# Side-chain substitutions in a minibinder against bacterial thioredoxin

The target was bacterial thioredoxin.

Target sequence: MLEHFSDSGFAGQLQANSVVLADFSATWCGPCRALTPVIEQIAADYAGKVLVGKIDVDDCPELAEKYAIMSVPTVMIFKDGQLVQKIVGVSPREAYTSVLDSLV

Starting minibinder sequence: GLSREELRRIMERFVEALERGEDVEEYLKRQGLEPRVVRRLLRFAEIFREYRSRNRKPALRVKIIDGRLIIYFRVSKNIVVFFRFSQ

Predicted structure:
Amino acid sequence: MLEHFSDSGFAGQLQANSVVLADFSATWCGPCRALTPVIEQIAADYAGKVLVGKIDVDDCPELAEKYAIMSVPTVMIFKDGQLVQKIVGVSPREAYTSVLDSLV
Amino acid sequence: GLSREELRRIMERFVEALERGEDVEEYLKRQGLEPRVVRRLLRFAEIFREYRSRNRKPALRVKIIDGRLIIYFRVSKNIVVFFRFSQ
């Protein structure tokens, strides 16, 4: 099940979860919709190990500004509250899972 | 800072200039925008110009979400570039 991150809650989620994958997206973004099934599968496969969720750039302008997001989808992967990988654009599933496997 | 009406007029002119292939740097610098905002708009313009020069006629899209203007275009099948006005 995908988390839906918010401007106010994201920092707390980074503190509470050792590994977080955040998918910056938008409803008007066609490629973002194509990536969603992949992110959903990752959330299921890494349940209990990685917190996986989406950041909607229209609902979360502060997060989009904080991370200087100018393109969607953009996946950011965090370990212990620190950004460790940024993946711009739709990528094969393995681009995400290879990073996650190195962190869990 | 700039009013919402002023920001809208600036962006309308910016979009027109981008669609016509005009240089926007001096125009943006004259508008009283924060330097950080100008840098982001110039980066957006650079990406659009590069895509336009290589790929045909990419269309800039304009949307209003929650009263804020968003401009964007699809750079490739995998990526959309956008600029959202903060209030």
């Amino acid at each position: 099940m995908l988390e839906h991150f918010s401007d106010s809650g994201f920092a707390g989620q980074l503190q509470a979860n050792s590994v977080v994958l955040a998918d910056f997206s938008a409803t008007w973004c066609g490629p973002c919709r194509a990536l969603t099934p992949v992110i959903e599968q990752i959330a299921a496969d890494y349940a209990g190990k990685v917190l996986v969720g989406k950041i909607d750039v229209d609902d979360c302008p502060e997060l989009a500004e904080k991370y200087a997001i100018m393109s969607v989808p953009t996946v950011m992967i965090f370990k212990d509250g620190q950004l460790v990988q940024k993946i711009v654009g739709v990528s094969p599933r393995e681009a995400y899972t290879s990073v996650l496997d190195s962190l869990v | 800072g700039l009013s919402r009406e002023e920001l809208r007029r600036i962006m309308e002119r910016f979009v027109e200039a981008l669609e016509r292939g005009e240089d926007v740097e001096e125009y943006l610098k004259r508008q009283g925008l924060e330097p950080r905002v100008v840098r982001r708009l110039l980066r957006f313009a650079e990406i659009f110009r590069e895509y336009r020069s290589r790929n045909r006629k990419p269309a800039l899209r304009v949307k209003i979400i929650d009263g804020r203007l968003i401009i964007y275009f699809r750079v490739s099948k995998n990526i959309v570039v956008f600029f959202r006005f903060s209030q």

All structures were computed, and every effect on binding reflects how a structure prediction model judged the interface, not a measurement.

## 1. Y72R

Y72R, in the binder's second strand, gave a lower predicted affinity than the starting design. Arginine still lay against target Trp28, as tyrosine had, but binder Lys63 lost that tryptophan and binder Val80 lost target Cys29, while binder Ile79 gained target Ser71. A flexible, charged chain may be a poorer partner for the indole than a flat aromatic ring.

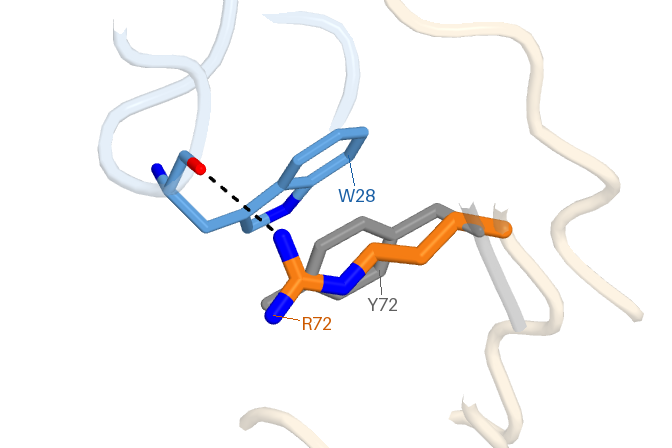
Y72R beside target Trp28, with the old side chain in gray, the new one in orange and target residues in blue. Only one of the repeated predictions is pictured each time, with dashes for its possible hydrogen bonds; the description keeps to bonds found in a majority of the models.

## 2. V80W

With V80W, in the third strand, the design was expected to be a weaker binder. Binder Val80 had rested on target Trp28, Cys29 and Pro31 and formed a backbone hydrogen bond with target Val72. Tryptophan kept these and added target Gly30, but binder Lys63 and Arg74 lost target Trp28 and Pro31, respectively. The larger ring probably crowded its neighbours.

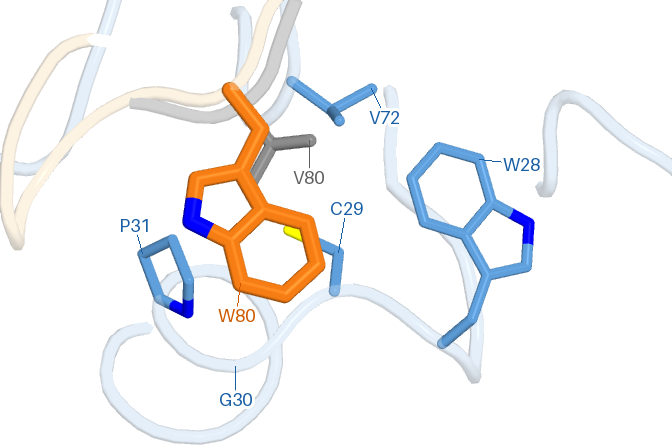
V80W with target Trp28, Cys29, Gly30, Pro31 and Val72.

## 3. F82Q

Predicted affinity was far lower after F82Q, also in the third strand. Binder Phe82 had nestled among target Trp28, Val57, Ile69, Met70, Ser71 and Val72, with a backbone hydrogen bond to Met70. With glutamine, the binder could not be placed reliably. A polar amide is presumably ill suited to this largely hydrophobic pocket.

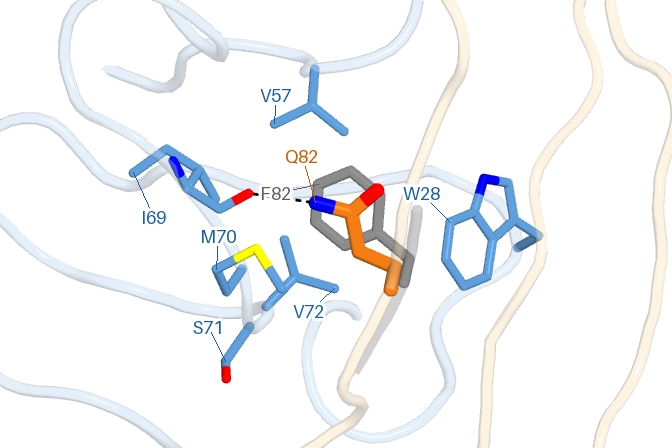
F82Q among target Trp28, Val57 and Ile69 through Val72.

## 4. F44L

F44L, in the third helix, was expected to make a weaker binder. The phenylalanine had leaned on target Met70, whereas leucine made no consistent target contact, and binder Lys63 also left target Trp28. Methionine sits favorably against aromatic rings, and leucine, although hydrophobic, may have lacked the reach.

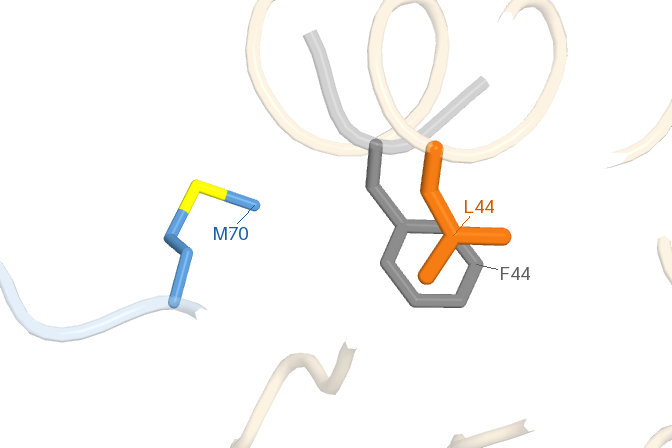
F44L near target Met70.

## 5. R84W

The third-strand substitution R84W lowered predicted affinity sharply. Binder Arg84 had formed a salt bridge with target Asp58 and touched target Pro61. Tryptophan met target Pro61 and Ala64 but could not pair with the carboxylate. Binder Arg68 gained a hydrogen bond to the Asp58 backbone, while binder Lys63 and Arg74 lost their contacts. The added hydrophobic surface apparently could not make up for the charge pair.

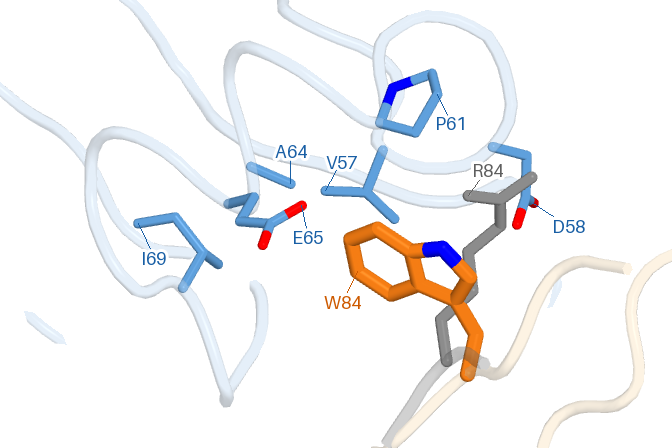
R84W with target Val57, Asp58, Pro61, Ala64, Glu65 and Ile69.

## 6. I70L+F82M+R84E

Combining I70L in the second strand with F82M+R84E in the third gave a design expected to be a much weaker binder. Its position on the target was uncertain. The substitutions reshaped a side chain touching target Trp28, removed the ring from the hydrophobic pocket and put a negative charge where arginine had paired with target Asp58. Charge repulsion was a plausible contributor, but the effects could not be separated.

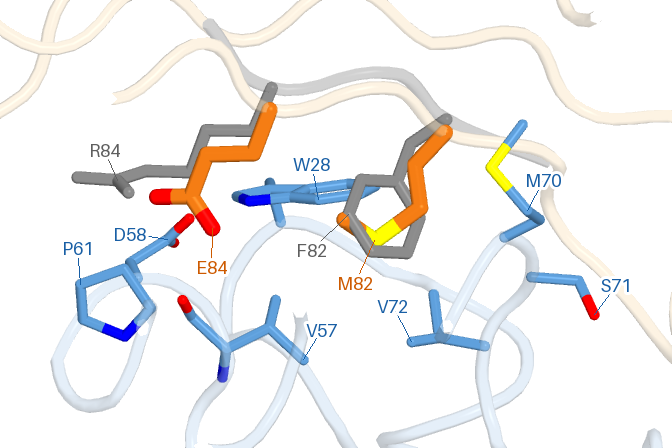
F82M and R84E with target Trp28, Val57, Asp58, Pro61 and Met70 through Val72.

## 7. K77Y

For K77Y, in the loop before the third strand, predicted affinity was much lower. Both lysine and tyrosine only grazed target Pro31. Elsewhere, binder Ile79 gained target Ser71, while binder Lys63 and Val80 lost target Trp28 and Cys29, respectively. These modest shifts did not explain so large a drop.

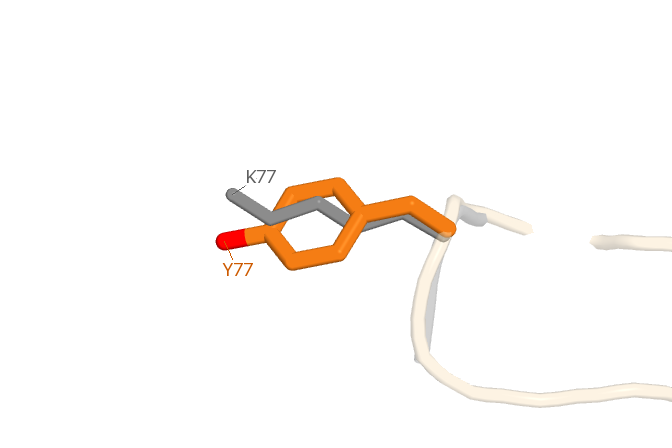
K77Y, with no target residue close enough to be drawn.

## 8. N78F+I79W+V80Y

N78F+I79W+V80Y, at the entry to the third strand, was expected to yield a far weaker binder. Originally, binder Asn78 had lain against target Val90 and shared a backbone hydrogen bond with it, Ile79 had covered target Val88 and Gly89, and Val80 had bonded to the backbone of target Val72. No dependable arrangement emerged for the variant. Consecutive aromatic residues may have been too bulky for such close backbone pairing, though none could be blamed individually.

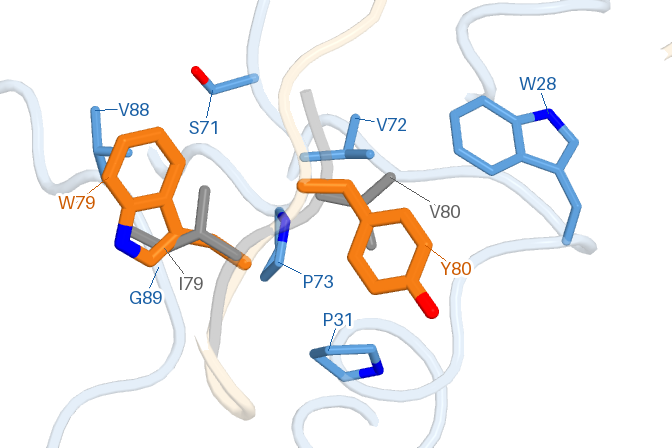
V80Y and I79W with target Trp28, Pro31, Ser71 through Pro73, Val88 and Gly89.

## 9. Y72V

Predicted affinity was lower with Y72V in the second strand. Valine still touched target Trp28, and binder Ile47 gained target Met70, but binder Lys63 and Val80 lost the same contacts as with Y72R. Since both a long charged residue and a small hydrophobic one fell short, the broad tyrosine ring probably mattered.

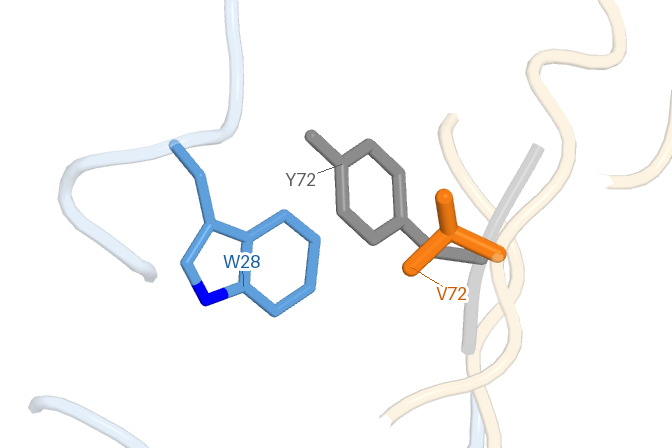
Y72V beside target Trp28.

## 10. K77I

The loop substitution K77I was expected to give a weaker binder. Isoleucine, like lysine, only brushed target Pro31, and binder Val80 lost target Cys29. The contacts explained little, but together with K77Y the result suggested that this peripheral loop position preferred a charged, solvent-friendly side chain.

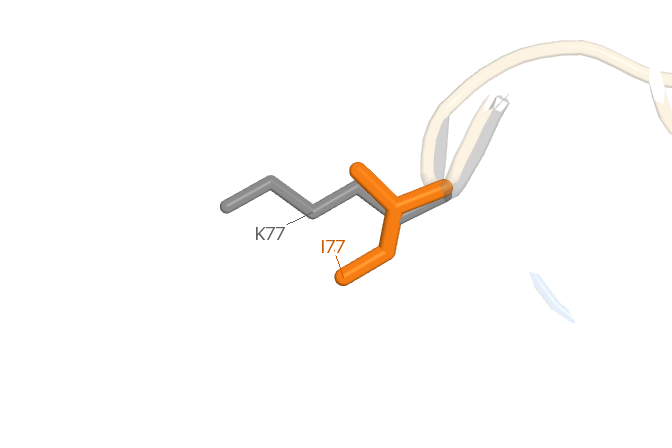
K77I, with no target residue near enough to be shown.

## 11. I79T

With I79T, in the third strand, predicted affinity was higher. Isoleucine had pressed against target Val88 and Gly89, whereas threonine made only glancing contact with these and with target Pro31, Ser71 and Val72. The gain therefore did not come from obvious new packing. Threonine retains the beta branching that favors strands, and its smaller size may have let the strand settle more comfortably. This design became the current lead.

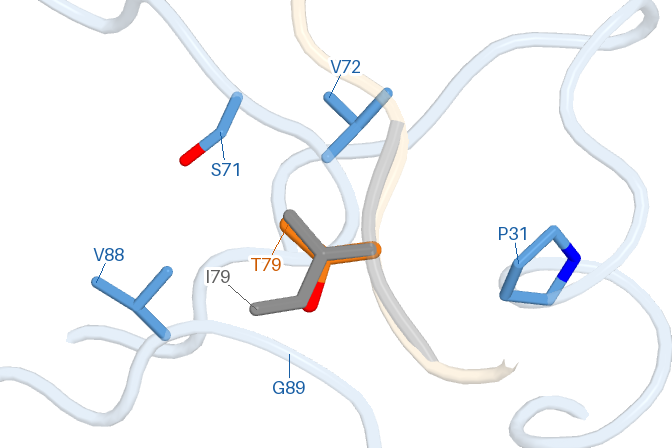
I79T with target Pro31, Ser71, Val72, Val88 and Gly89.

## 12. V80W

Added to the current lead, V80W was again expected to make a weaker binder. Tryptophan kept the contacts of valine in the third strand. Binder Phe44 gained target Met70, Ser86 gained target Pro61, and Arg84 formed a hydrogen bond to the backbone of target Asp58. However, binder Lys63 and Arg74 once more lost target Trp28 and Pro31, consistent with crowding that the smaller neighbour at position 79 did not relieve.

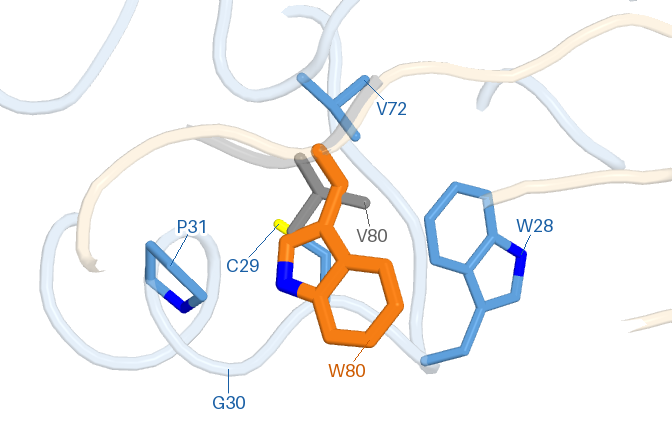
V80W with target Trp28 through Pro31 and Val72.

## 13. F82Y

F82Y left predicted affinity essentially unchanged. Tyrosine occupied the same pocket from the third strand and kept the backbone hydrogen bond to target Met70, while binder Arg84 gained one to the backbone of target Asp58. The pocket seemed to tolerate a hydroxyl when the ring was preserved. The current lead kept phenylalanine.

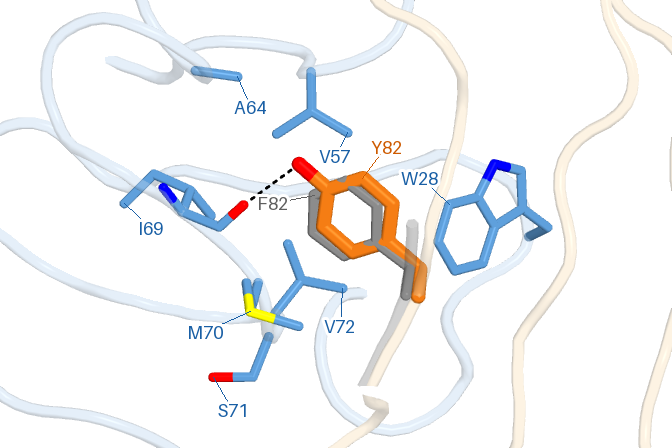
F82Y among target Trp28, Val57, Ala64 and Ile69 through Val72.

## 14. Y72V+F82I+R84Y

A far weaker binder was expected from Y72V+F82I+R84Y, spanning the second and third strands. The complex could not be modelled with confidence. The substitutions removed the ring beside target Trp28, the ring in the pocket and the charge that paired with target Asp58. Y72V alone had been unfavorable in the starting design, but each substitution's share here was unknown.

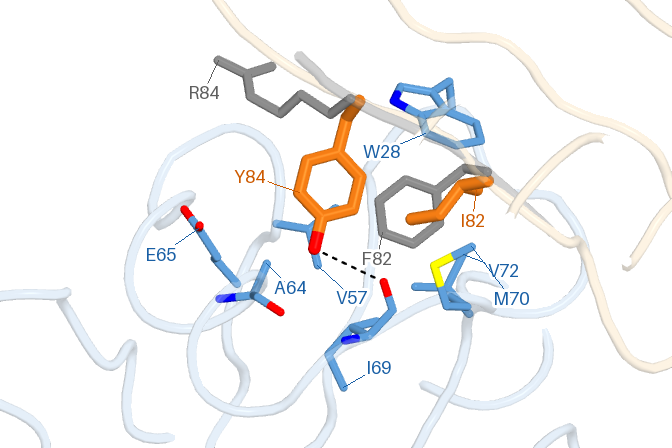
F82I and R84Y with target Trp28, Val57, Ala64, Glu65, Ile69, Met70 and Val72.

## 15. I65F+N78M+V80Y

Predicted affinity was also far lower for I65F+N78M+V80Y. In the current lead, binder Ile65 in the first strand touched target Asp58, while Asn78 in the loop and Val80 in the third strand paired with the target backbone. The variant had no well-defined placement. A large ring at position 80 was suspect, given V80W, but was not isolated here.

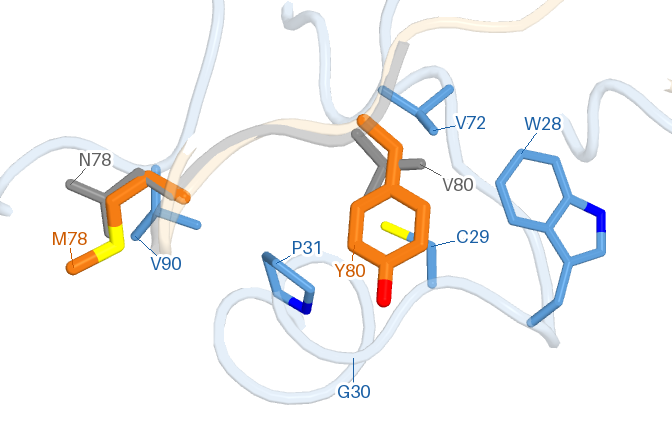
V80Y and N78M with target Trp28 through Pro31, Val72 and Val90.

## 16. F82A

F82A, in the third strand, was expected to produce a much weaker binder. The prediction no longer settled on a binding arrangement, presumably because a methyl group left the pocket between target Trp28, Val57 and Ile69 mostly empty. Alongside F82Q and F82Y, this pointed to a need for a ring that fills the space.

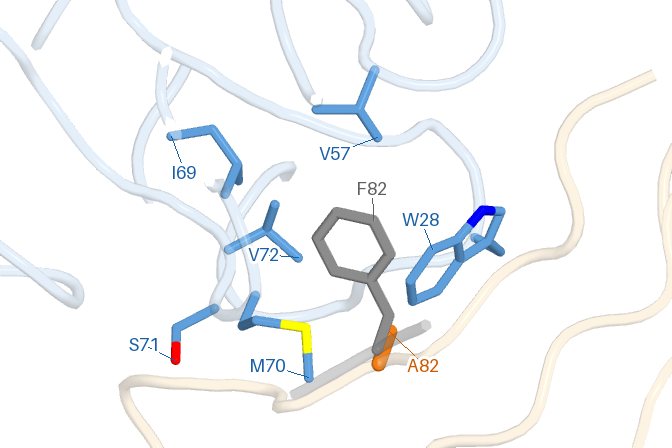
F82A among target Trp28, Val57 and Ile69 through Val72.

## 17. R74Q

After R74Q, in the second strand, the design was expected to be a stronger binder. Glutamine rested on target Pro31 just as arginine had, so the contacts did not reveal the cause. The arginine had no salt bridge to the target, and a shorter, neutral side chain may have suited the nonpolar proline better. R74Q joined I79T in the current lead.

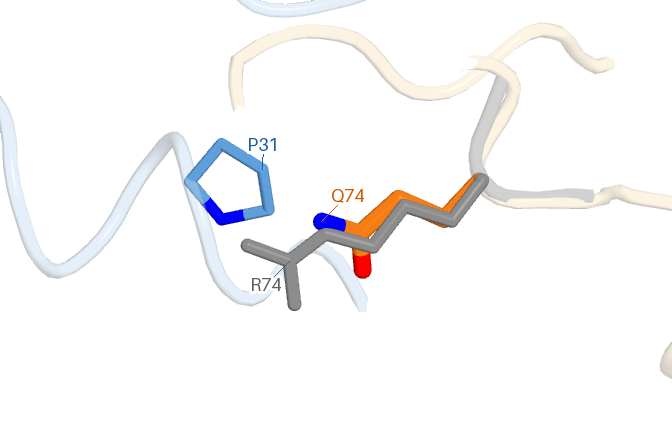
R74Q beside target Pro31.

## 18. L60I+D66K+F83Y

L60I+D66K+F83Y gave a higher predicted affinity. Binder positions 60, in a loop, and 83, in the third strand, had no persistent target contact before or after. In the loop after the first strand, Asp66 had likewise made none, but Lys66 lay against target Asp58 and formed a salt bridge with target Asp59. Binder Arg40 gained a salt bridge with target Glu65, while binder Ser86 lost its hydrogen bond to that glutamate and Lys63 left target Trp28.

Reversing a charge beside an acidic patch offered a plausible explanation, although D66K was not tested alone. All three substitutions were carried into the current lead.

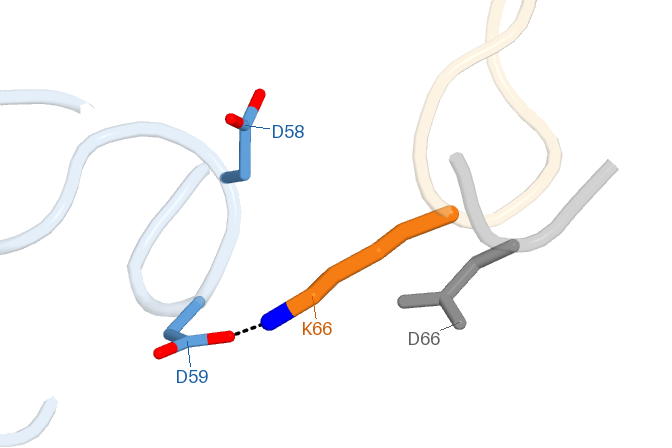
D66K with target Asp58 and Asp59.

## 19. R43V

Predicted affinity was about the same with R43V in the third helix. Valine touched target Met70, as arginine had, suggesting that this contact depended on hydrocarbon surface more than on charge. The current lead retained arginine.

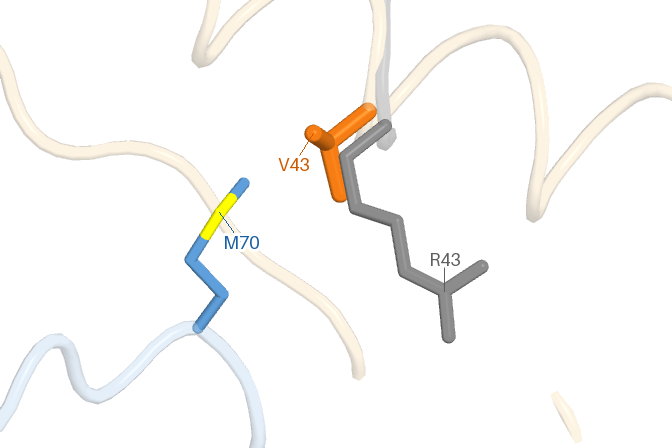
R43V beside target Met70.

## What the predictions favor

The best design was design 18, carrying L60I+D66K+R74Q+I79T+F83Y. It was expected to be a far stronger binder than the starting design, and its interface was predicted with confidence.

Final sequence: GLSREELRRIMERFVEALERGEDVEEYLKRQGLEPRVVRRLLRFAEIFREYRSRNRKPAIRVKIIKGRLIIYFQVSKNTVVFYRFSQ

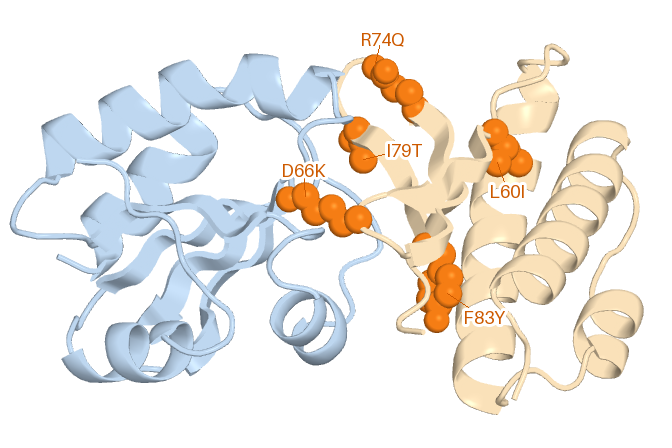
The final complex, with the target in pale blue, the binder in pale orange and side chains that differ from the start as orange spheres.

The predictions favored a binder whose third strand and preceding loop lay along the target, with backbone hydrogen bonds from binder Asn78, Val80 and Phe82 to target Val90, Val72 and Met70, respectively. Binder position 82 needed phenylalanine or tyrosine in the hydrophobic pocket. Target Trp28 was further covered by binder Ile65, Ile70 and Tyr72, the last preferred over arginine or valine. Compact residues suited binder positions 79 and 80, threonine and valine respectively, and glutamine was preferred to arginine at position 74, beside target Pro31.

Positive side chains complemented the acidic edge of the site: binder Arg84 paired with target Asp58, Lys66 with target Asp59, and Arg36 and Arg40 with target Glu65. Near target Met70, binder position 43 accepted arginine or valine, while position 44 favored phenylalanine over leucine, although its contact did not persist in the final model.

The predictions argued against removing the ring at binder position 82, giving up the positive charge at 84, placing a bulky aromatic residue at 80, or replacing Lys77 with a hydrophobic one.